The starting design is a nanobody modelled against a NifB/NifX family molybdenum-iron cluster-binding protein from Candidatus Hadarchaeum sp. All structures and changes in binding here come from computation, not experiment.

Target: MAKVKIAIATDGRKGLGDEVAEHFAKAETFTIVTIEGKKAHVEIMENPAAKLLKGRGPTVVRLLRDNGVNTVVAGGFGSGSLALLRQGGFCVARVQPKVKVSEVIRSELYKNTF

Starting nanobody: QVQLVESGGGLVQAGDSLRLSCAASGRTSSVSIYAWFRQAPGKEREFVAAITRILGRTYYADSVRGRFTISKDNAKNTVNLRMNSLKSEDTAIYYCAAAFVLDFGRPSKPEEYDYWGQGTQVTVSS

Here is the predicted structure of the unmutated complex.
């Protein structure tokens, strides 16, 4: 049974109570939701690329790949980040900014896990 | 960079079942969602069903819920639509579609899909 690891761009550390960040690569954190069967685990990952002037997309995508992420969620994505995510085989979802992480996880796409 | 080829269409009678297949090739790892749409003569293209590549979450139009089932076959890299209890109003050209970015609010909107097949005709006579 495949493990699904979702990185949701966030600017806080409240887990499911956080809001989705407006920009994928500039987010302060990623809220990582790991789904295996009916069980879910939530953790917070710092985004060291948030303060970079250049190379944010490559840095974030490498970080997420190295951590086994296969799905990303954010309010928006730059074209460079989308290209790298496409090349990396990630599933990519866009939501309105300010939507709560809990709502993303409960939406039609992920409803049966929470 | 994703090619989609539909098959399995044909002429059937009302009440029959039919299975459509969509063979995906190319950079299929870049696909987040697959969908089936249909278009009857003189009508706009209509959403039928969708399935997400990794989680396998499914979506259905109300007109087909309970009668149609979308699924994916990992071994064959195909997306299938099993259509039960067919009606004359199901007559249409059926199209497979795929998108790189899933917009949570718009899985039923054809403008959200980047790749399309050529279509397969389904005709249901009564």
């Amino acid at each position: 049974m495949a493990k699904v690891k979702i990185a949701i761009a966030t600017d806080g550390r409240k887990g499911l109570g956080d809001e989705v960040a407006e920009h994928f690569a500039k987010a302060e954190t990623f809220t990582i939701v790991t789904i295996e069967g009916k069980k879910a685990h939530v953790e917070i990952m710092e985004n060291p690329a948030a303060k970079l002037l250049k190379g944010r997309g490559p840095t974030v995508v490498r970080l997420l790949r190295d951590n086994g992420v296969n799905t990303v969620v954010a309010g928006g994505f730059g074209s460079g980040s989308l290209a790298l995510l496409r090349q990396g085989g990630f599933c990519v979802a866009r939501v309105q900014p300010k939507v709560k992480v809990s709502e993303v996880i409960r939406s039609e796409l992920y409803k049966n896990t929470f | 960079q994703v090619q989609l080829v539909e098959s399995g269409g044909g002429l059937v009678q009302a009440g029959d079942s039919l299975r459509l297949s969509c063979a995906a090739s190319g950079r299929t790892s870049s696909v987040s969602i697959y969908a089936w749409f249909r278009q009857a003569p003189g009508k706009e293209r209509e959403f039928v069903a969708a399935i997400t590549r990794i989680l396998g979450r499914t979506y259905y139009a109300d007109s087909v819920r309970g009668r149609f089932t979308i699924s994916k076959d990992n071994a064959k890299n195909t997306v299938n639509l099993r259509m039960n209890s067919l009606k004359s109003e199901d007559t249409a050209i059926y199209y497979c579609a795929a998108a790189f970015v899933l917009d949570f609010g718009r899985p039923s909107k054809p403008e959200e899909y980047d790749y399309w097949g050529q279509g397969t005709q389904v005709t249901v006579s009564s």

Numbering is sequential along each chain, not by an antibody scheme. The binder's CDR3 runs along the target strand V92 to V95, making backbone hydrogen bonds through L102 and F104, while its F100 reaches a neighbouring helix. CDR1 meets the same strand, and CDR2 lies against target V4, N70, C91, E108 and Y110. Each variant is compared with the reference, the best design so far.

## F100->I

Q: Binder F100, in CDR3, packs against target L82, L85 and R86 on the helix and V92 on the strand. What does F100->I do?

A: Predicted affinity decreases sharply, and the complex cannot be placed reliably. A smaller, branched side chain probably cannot bridge helix and strand as the ring does.

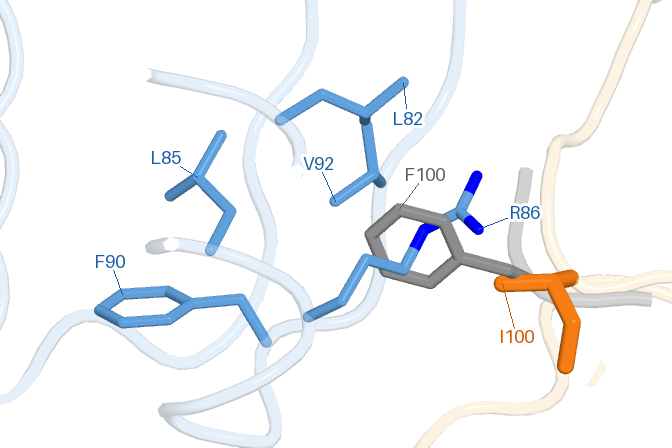
F100->I, with the old side chain gray, the new one orange, and target L82, L85, R86, F90 and V92 blue. In every panel, a dashed line is a polar contact in that particular model; only those that persist from model to model count as bonds in the text.

## F100->L

Q: Leucine branches farther from the backbone. How does F100->L fare among those four target residues?

A: It is far inferior by the score, with no dependable binding geometry. Hydrophobicity alone seems insufficient.

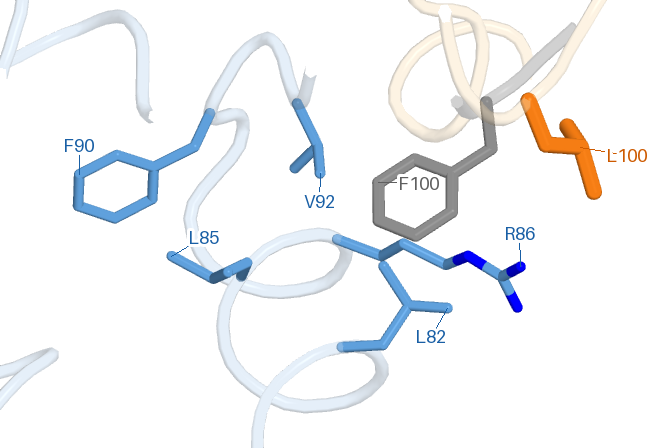
F100->L beside target L82, L85, R86 and V92.

## F100->V

Q: What if F100->V puts a smaller group between that helix and strand?

A: Predicted affinity decreases, though less steeply, and the placement is again uncertain. Valine presumably underfills the site; why it suffers less than the larger two is unexplained.

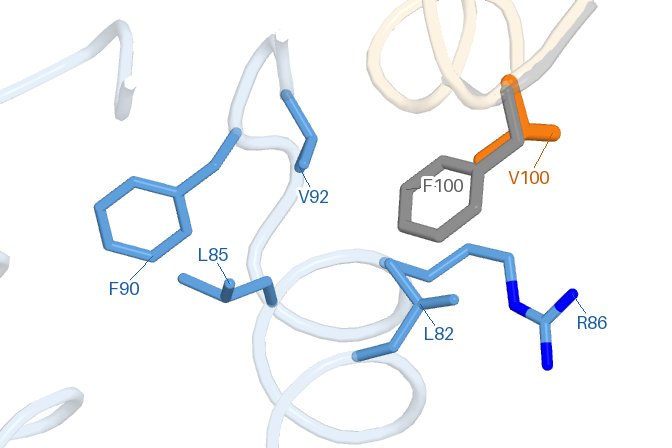
F100->V with target L82, L85, R86 and V92.

## S29->L

Q: Binder S29, in CDR1, only grazes target loop residues G89 and F90. What comes of S29->L?

A: Predicted affinity is essentially unchanged. Leucine merely skims the same loop, probably burying little, while binder L55 loses touch with target Y110.

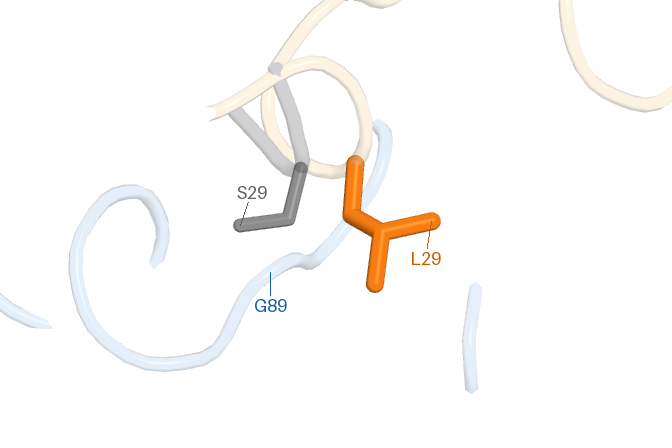
S29->L near target G89.

## D103->T

Q: Binder D103, in CDR3, forms a salt bridge with target R94. How does D103->T compare?

A: Predicted affinity increases, and this variant becomes the reference. Threonine hydrogen-bonds to R94, although binder L55 loses its contact with target Y110. Threonine favors extended backbones, so it may steady the strand pairing enough to outweigh the lost charge.

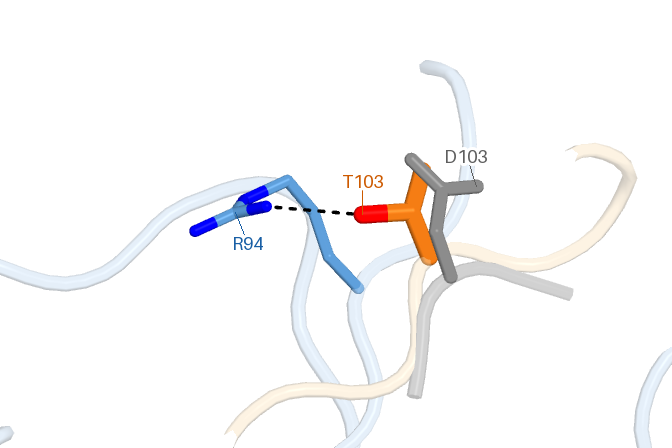
D103->T beside target R94.

## F100->Y

Q: Binder F100 still lies against target L82, L85, R86 and V92. What happens when F100->Y adds a hydroxyl?

A: The substitution is expected to reduce affinity greatly. Tyrosine hydrogen-bonds to the backbone of target L82, L85 and R86 but stops packing on L85. Those bonds may not repay crowding a polar group against the helix.

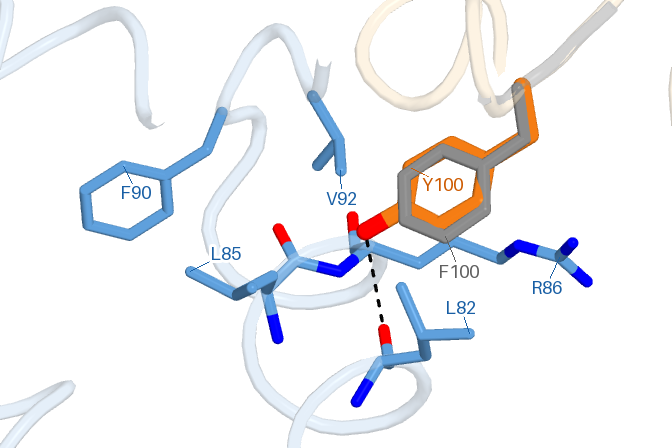
F100->Y among target L82, L85, R86 and V92.

## F104->N

Q: Binder F104, in CDR3, packs on target A93, V95 and V104 and pairs its backbone with R94. Where does F104->N lead?

A: The variant is inferior by the score. The backbone bond survives but the packing disappears, suggesting that the ring's cover of this hydrophobic patch matters.

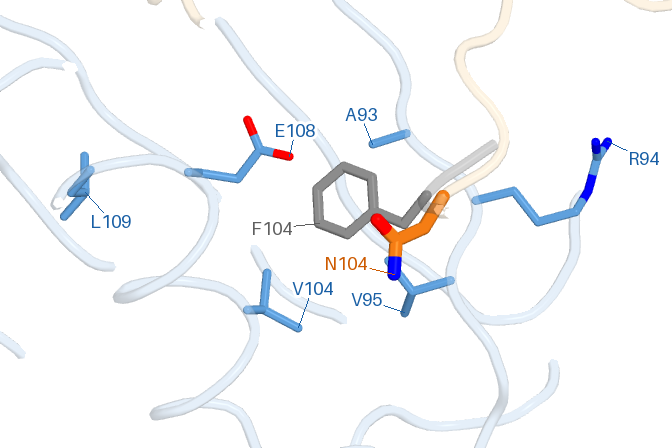
F104->N with target A93, R94, V95 and V104.

## S30->Q

Q: Binder S30, in CDR1, rests against target R86. What is the effect of S30->Q?

A: Predicted affinity decreases. Glutamine keeps the contact and adds a hydrogen bond to R86, so the contacts do not explain the loss. Immobilizing a flexible polar side chain may cost more than the bond returns.

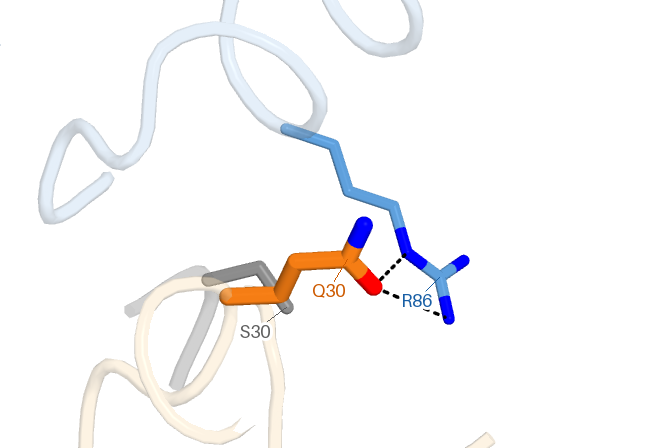
S30->Q next to target R86.

## L102->F

Q: Binder L102, in CDR3, makes backbone hydrogen bonds with target V92 and R94 and packs on A93. What does L102->F bring?

A: It is expected to enhance affinity and joins T103 in the reference. Phenylalanine has the same partners, so the reason is unclear; it may cover the strand more fully.

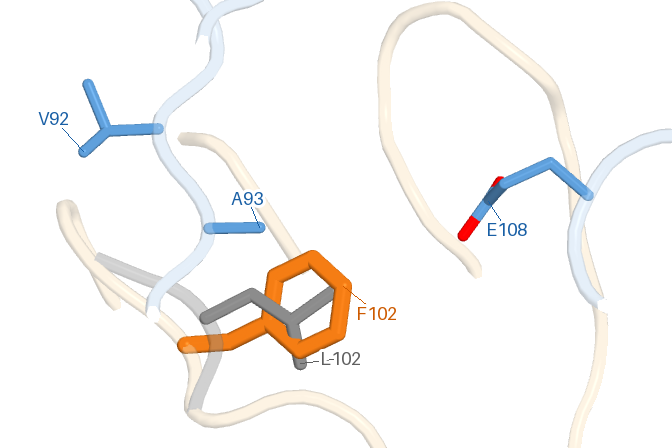
L102->F with target V92, A93 and E108.

## S32->G

Q: Binder S32, in CDR1, touches target C91 and hydrogen-bonds to the backbone of V92. What follows from S32->G?

A: Predicted affinity decreases steeply, and no trustworthy complex emerges. Glycine has no hydroxyl to offer the strand and may also loosen the loop.

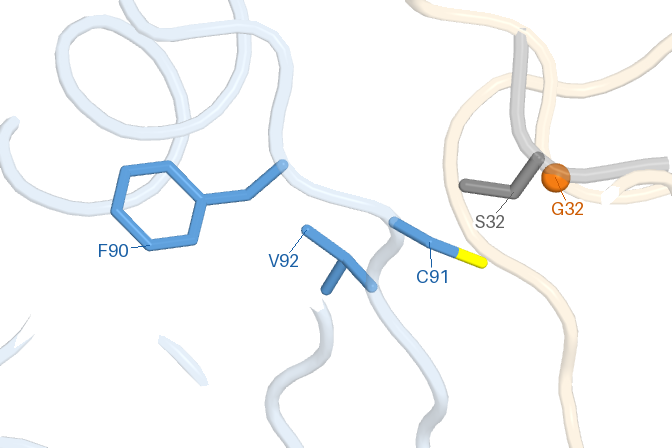
S32->G beside target F90, C91 and V92.

## S32->Y

Q: S32->Y puts a hydroxyl on a large ring at that same contact with target C91 and V92. How does it fare?

A: This variant is far inferior by the score, its placement doubtful. Together with glycine, it suggests that the site needs a hydroxyl at serine's short reach.

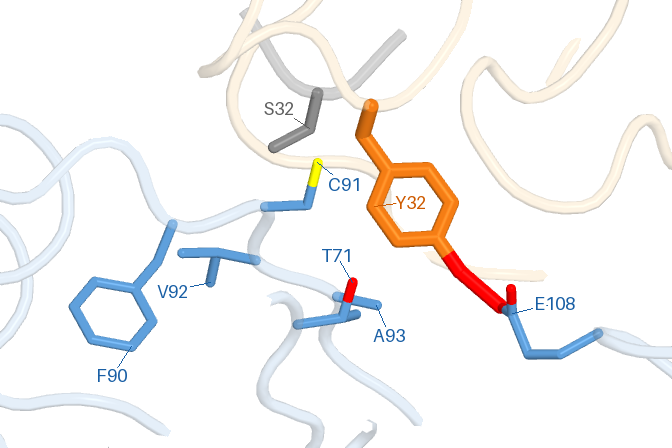
S32->Y near target F90, C91, V92 and A93.

## S29->Y

Q: Binder S29 remains in glancing contact with target G89 and F90. What does S29->Y change?

A: The score is about level with the reference. Tyrosine packs on target Q87 and G89, but contact at this rim apparently adds little.

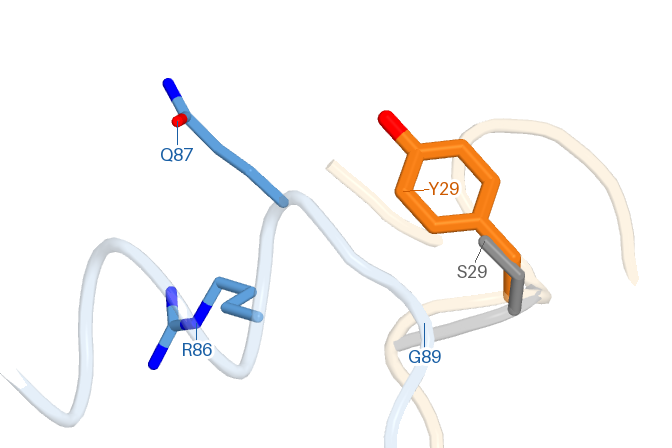
S29->Y with target R86, Q87 and G89.

## V101->I

Q: Binder V101, in CDR3, lies against target V92 and R94. What does the extra carbon of V101->I do?

A: Predicted affinity holds roughly steady. Isoleucine keeps both contacts and reaches target L82, perhaps too lightly to matter.

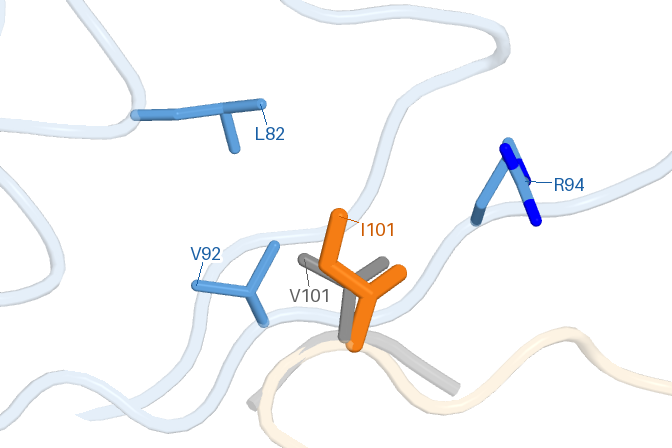
V101->I among target L82, V92 and R94.

## R53->I

Q: Binder R53, in CDR2, packs on target C91 and hydrogen-bonds to the backbone of G89. What about R53->I?

A: No appreciable change in affinity is predicted. Isoleucine retains C91 without the hydrogen bond, and binder I54 loses target N70. Both lost contacts appear dispensable.

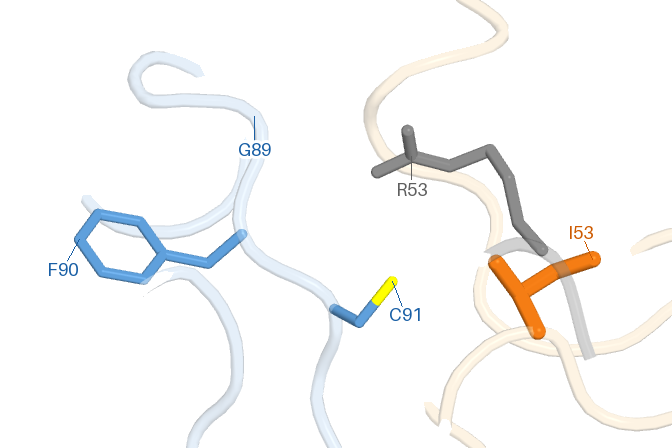
R53->I beside target G89, F90 and C91.

## F100->W

Q: How does F100->W, with its double ring, suit the space bounded by target L82, L85, R86 and V92?

A: A large decrease in affinity is predicted. Tryptophan keeps all four contacts and hydrogen-bonds to the backbone of target F90, but binder S32 loses its packing on target C91, and binder I54 on target N70. The bulk may push neighbouring loops out of position.

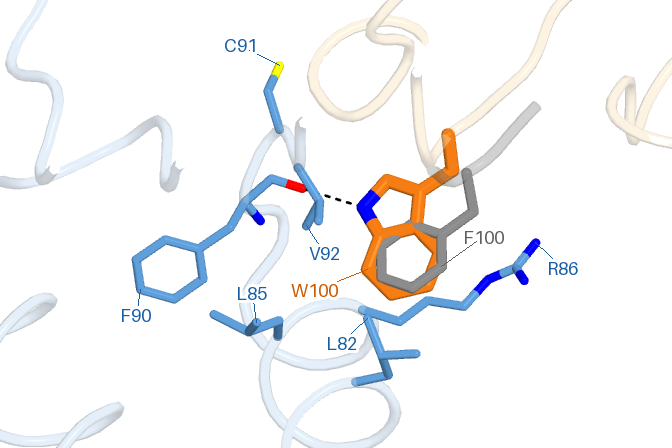
F100->W with target L82, L85, R86, F90 and V92.

## I54->F

Q: Binder I54, in CDR2, packs on target V4, N70 and C91. What results from I54->F?

A: Predicted affinity increases greatly, and the substitution is carried forward. The ring finds different target partners: I6, T71, V73, A93 and V104. Binder L55 gains target I35, binder F104 regains target A93, and binder R57 hydrogen-bonds to the backbone of target V104, while binder S32 stops packing on C91. The ring probably fills a hydrophobic pocket between strands and helix, reseating the binder.

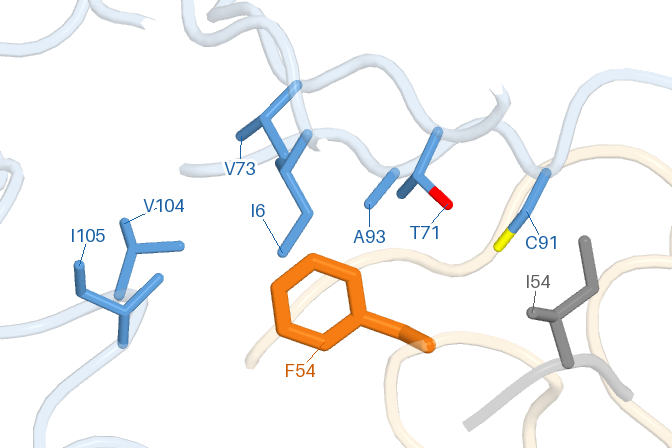
I54->F, with the old binder overlaid on the new pose, among target I6, T71, V73, A93 and V104.

## F100->D

Q: Target R86, which binder F100 touches along with L82, L85 and V92, is positively charged. What does F100->D do there?

A: It is expected to reduce affinity severely. Aspartate forms a salt bridge with R86 but abandons the other three. Binder V101 picks up target L82, while binder R57 loses hydrogen bonds to target V104 and S107. A charge pair seems a poor replacement for hydrophobic packing here.

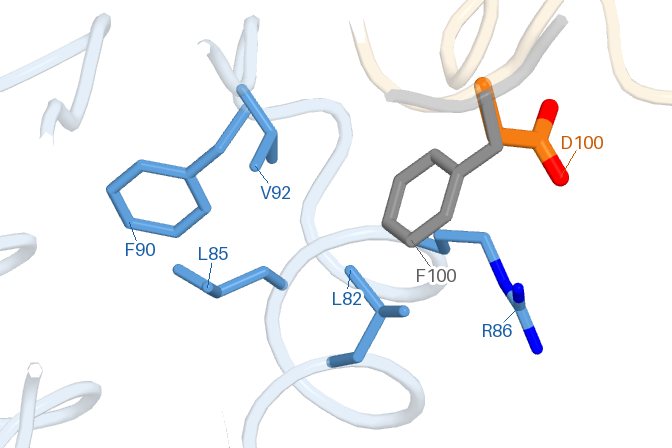
F100->D beside target L82, L85, R86 and V92.

## S30->F

Q: Binder S30 still leans on target R86. How does S30->F compare?

A: Predicted affinity stays about the same. The ring also packs on R86 and finds no further partner, so this position seems to have room for bulk but little use for it.

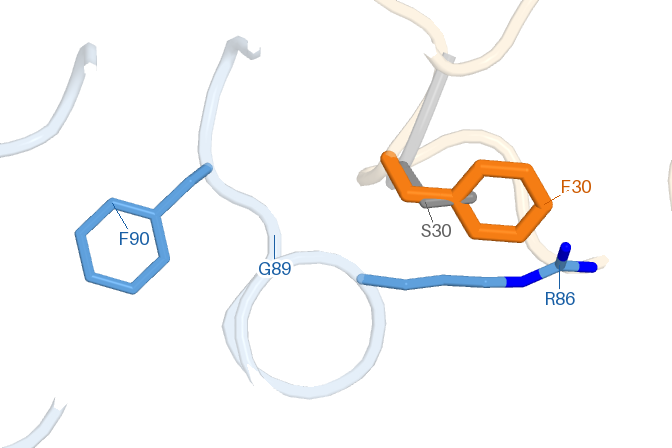
S30->F near target R86, G89 and F90.

## The resulting design

The best design carries I54->F + L102->F + D103->T. It is far superior to the start by the score, and its interface is modelled with confidence.

Final nanobody: QVQLVESGGGLVQAGDSLRLSCAASGRTSSVSIYAWFRQAPGKEREFVAAITRFLGRTYYADSVRGRFTISKDNAKNTVNLRMNSLKSEDTAIYYCAAAFVFTFGRPSKPEEYDYWGQGTQVTVSS

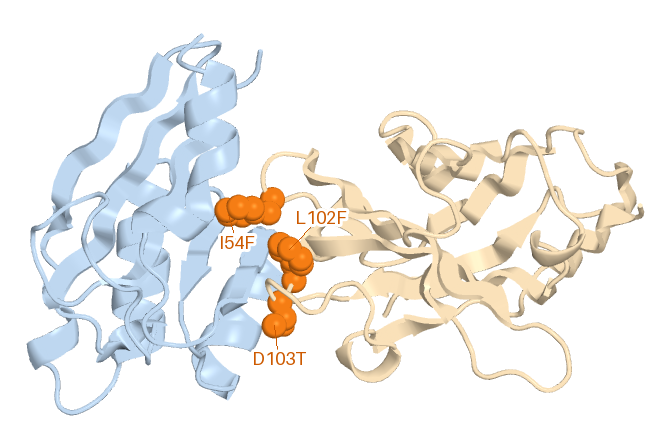
The whole final complex, with the target pale blue, the binder pale orange and the changed side chains as orange spheres.

## What this target wants

The predictions favor three phenylalanines on hydrophobic target surfaces: binder F54 in the pocket around I6, V73 and A93, binder F100 between L82, L85, R86 and V92, and binder F104 over A93, V95 and V104. Position 100 is especially strict, with every smaller, larger or more polar replacement tried scoring lower.

They also favor keeping CDR3 paired with the target strand at V92 and R94, with phenylalanine at binder position 102 and threonine at 103, and keeping the small binder S32 bonded to the V92 backbone. Binder positions 29, 53 and 101 tolerate the substitutions tried without benefit, and position 30 accepts phenylalanine better than glutamine.

Avoid removing or enlarging the side chain at binder position 32, or trading ring packing for polar contacts. In these models, a new hydrogen bond or salt bridge is no guarantee of higher affinity.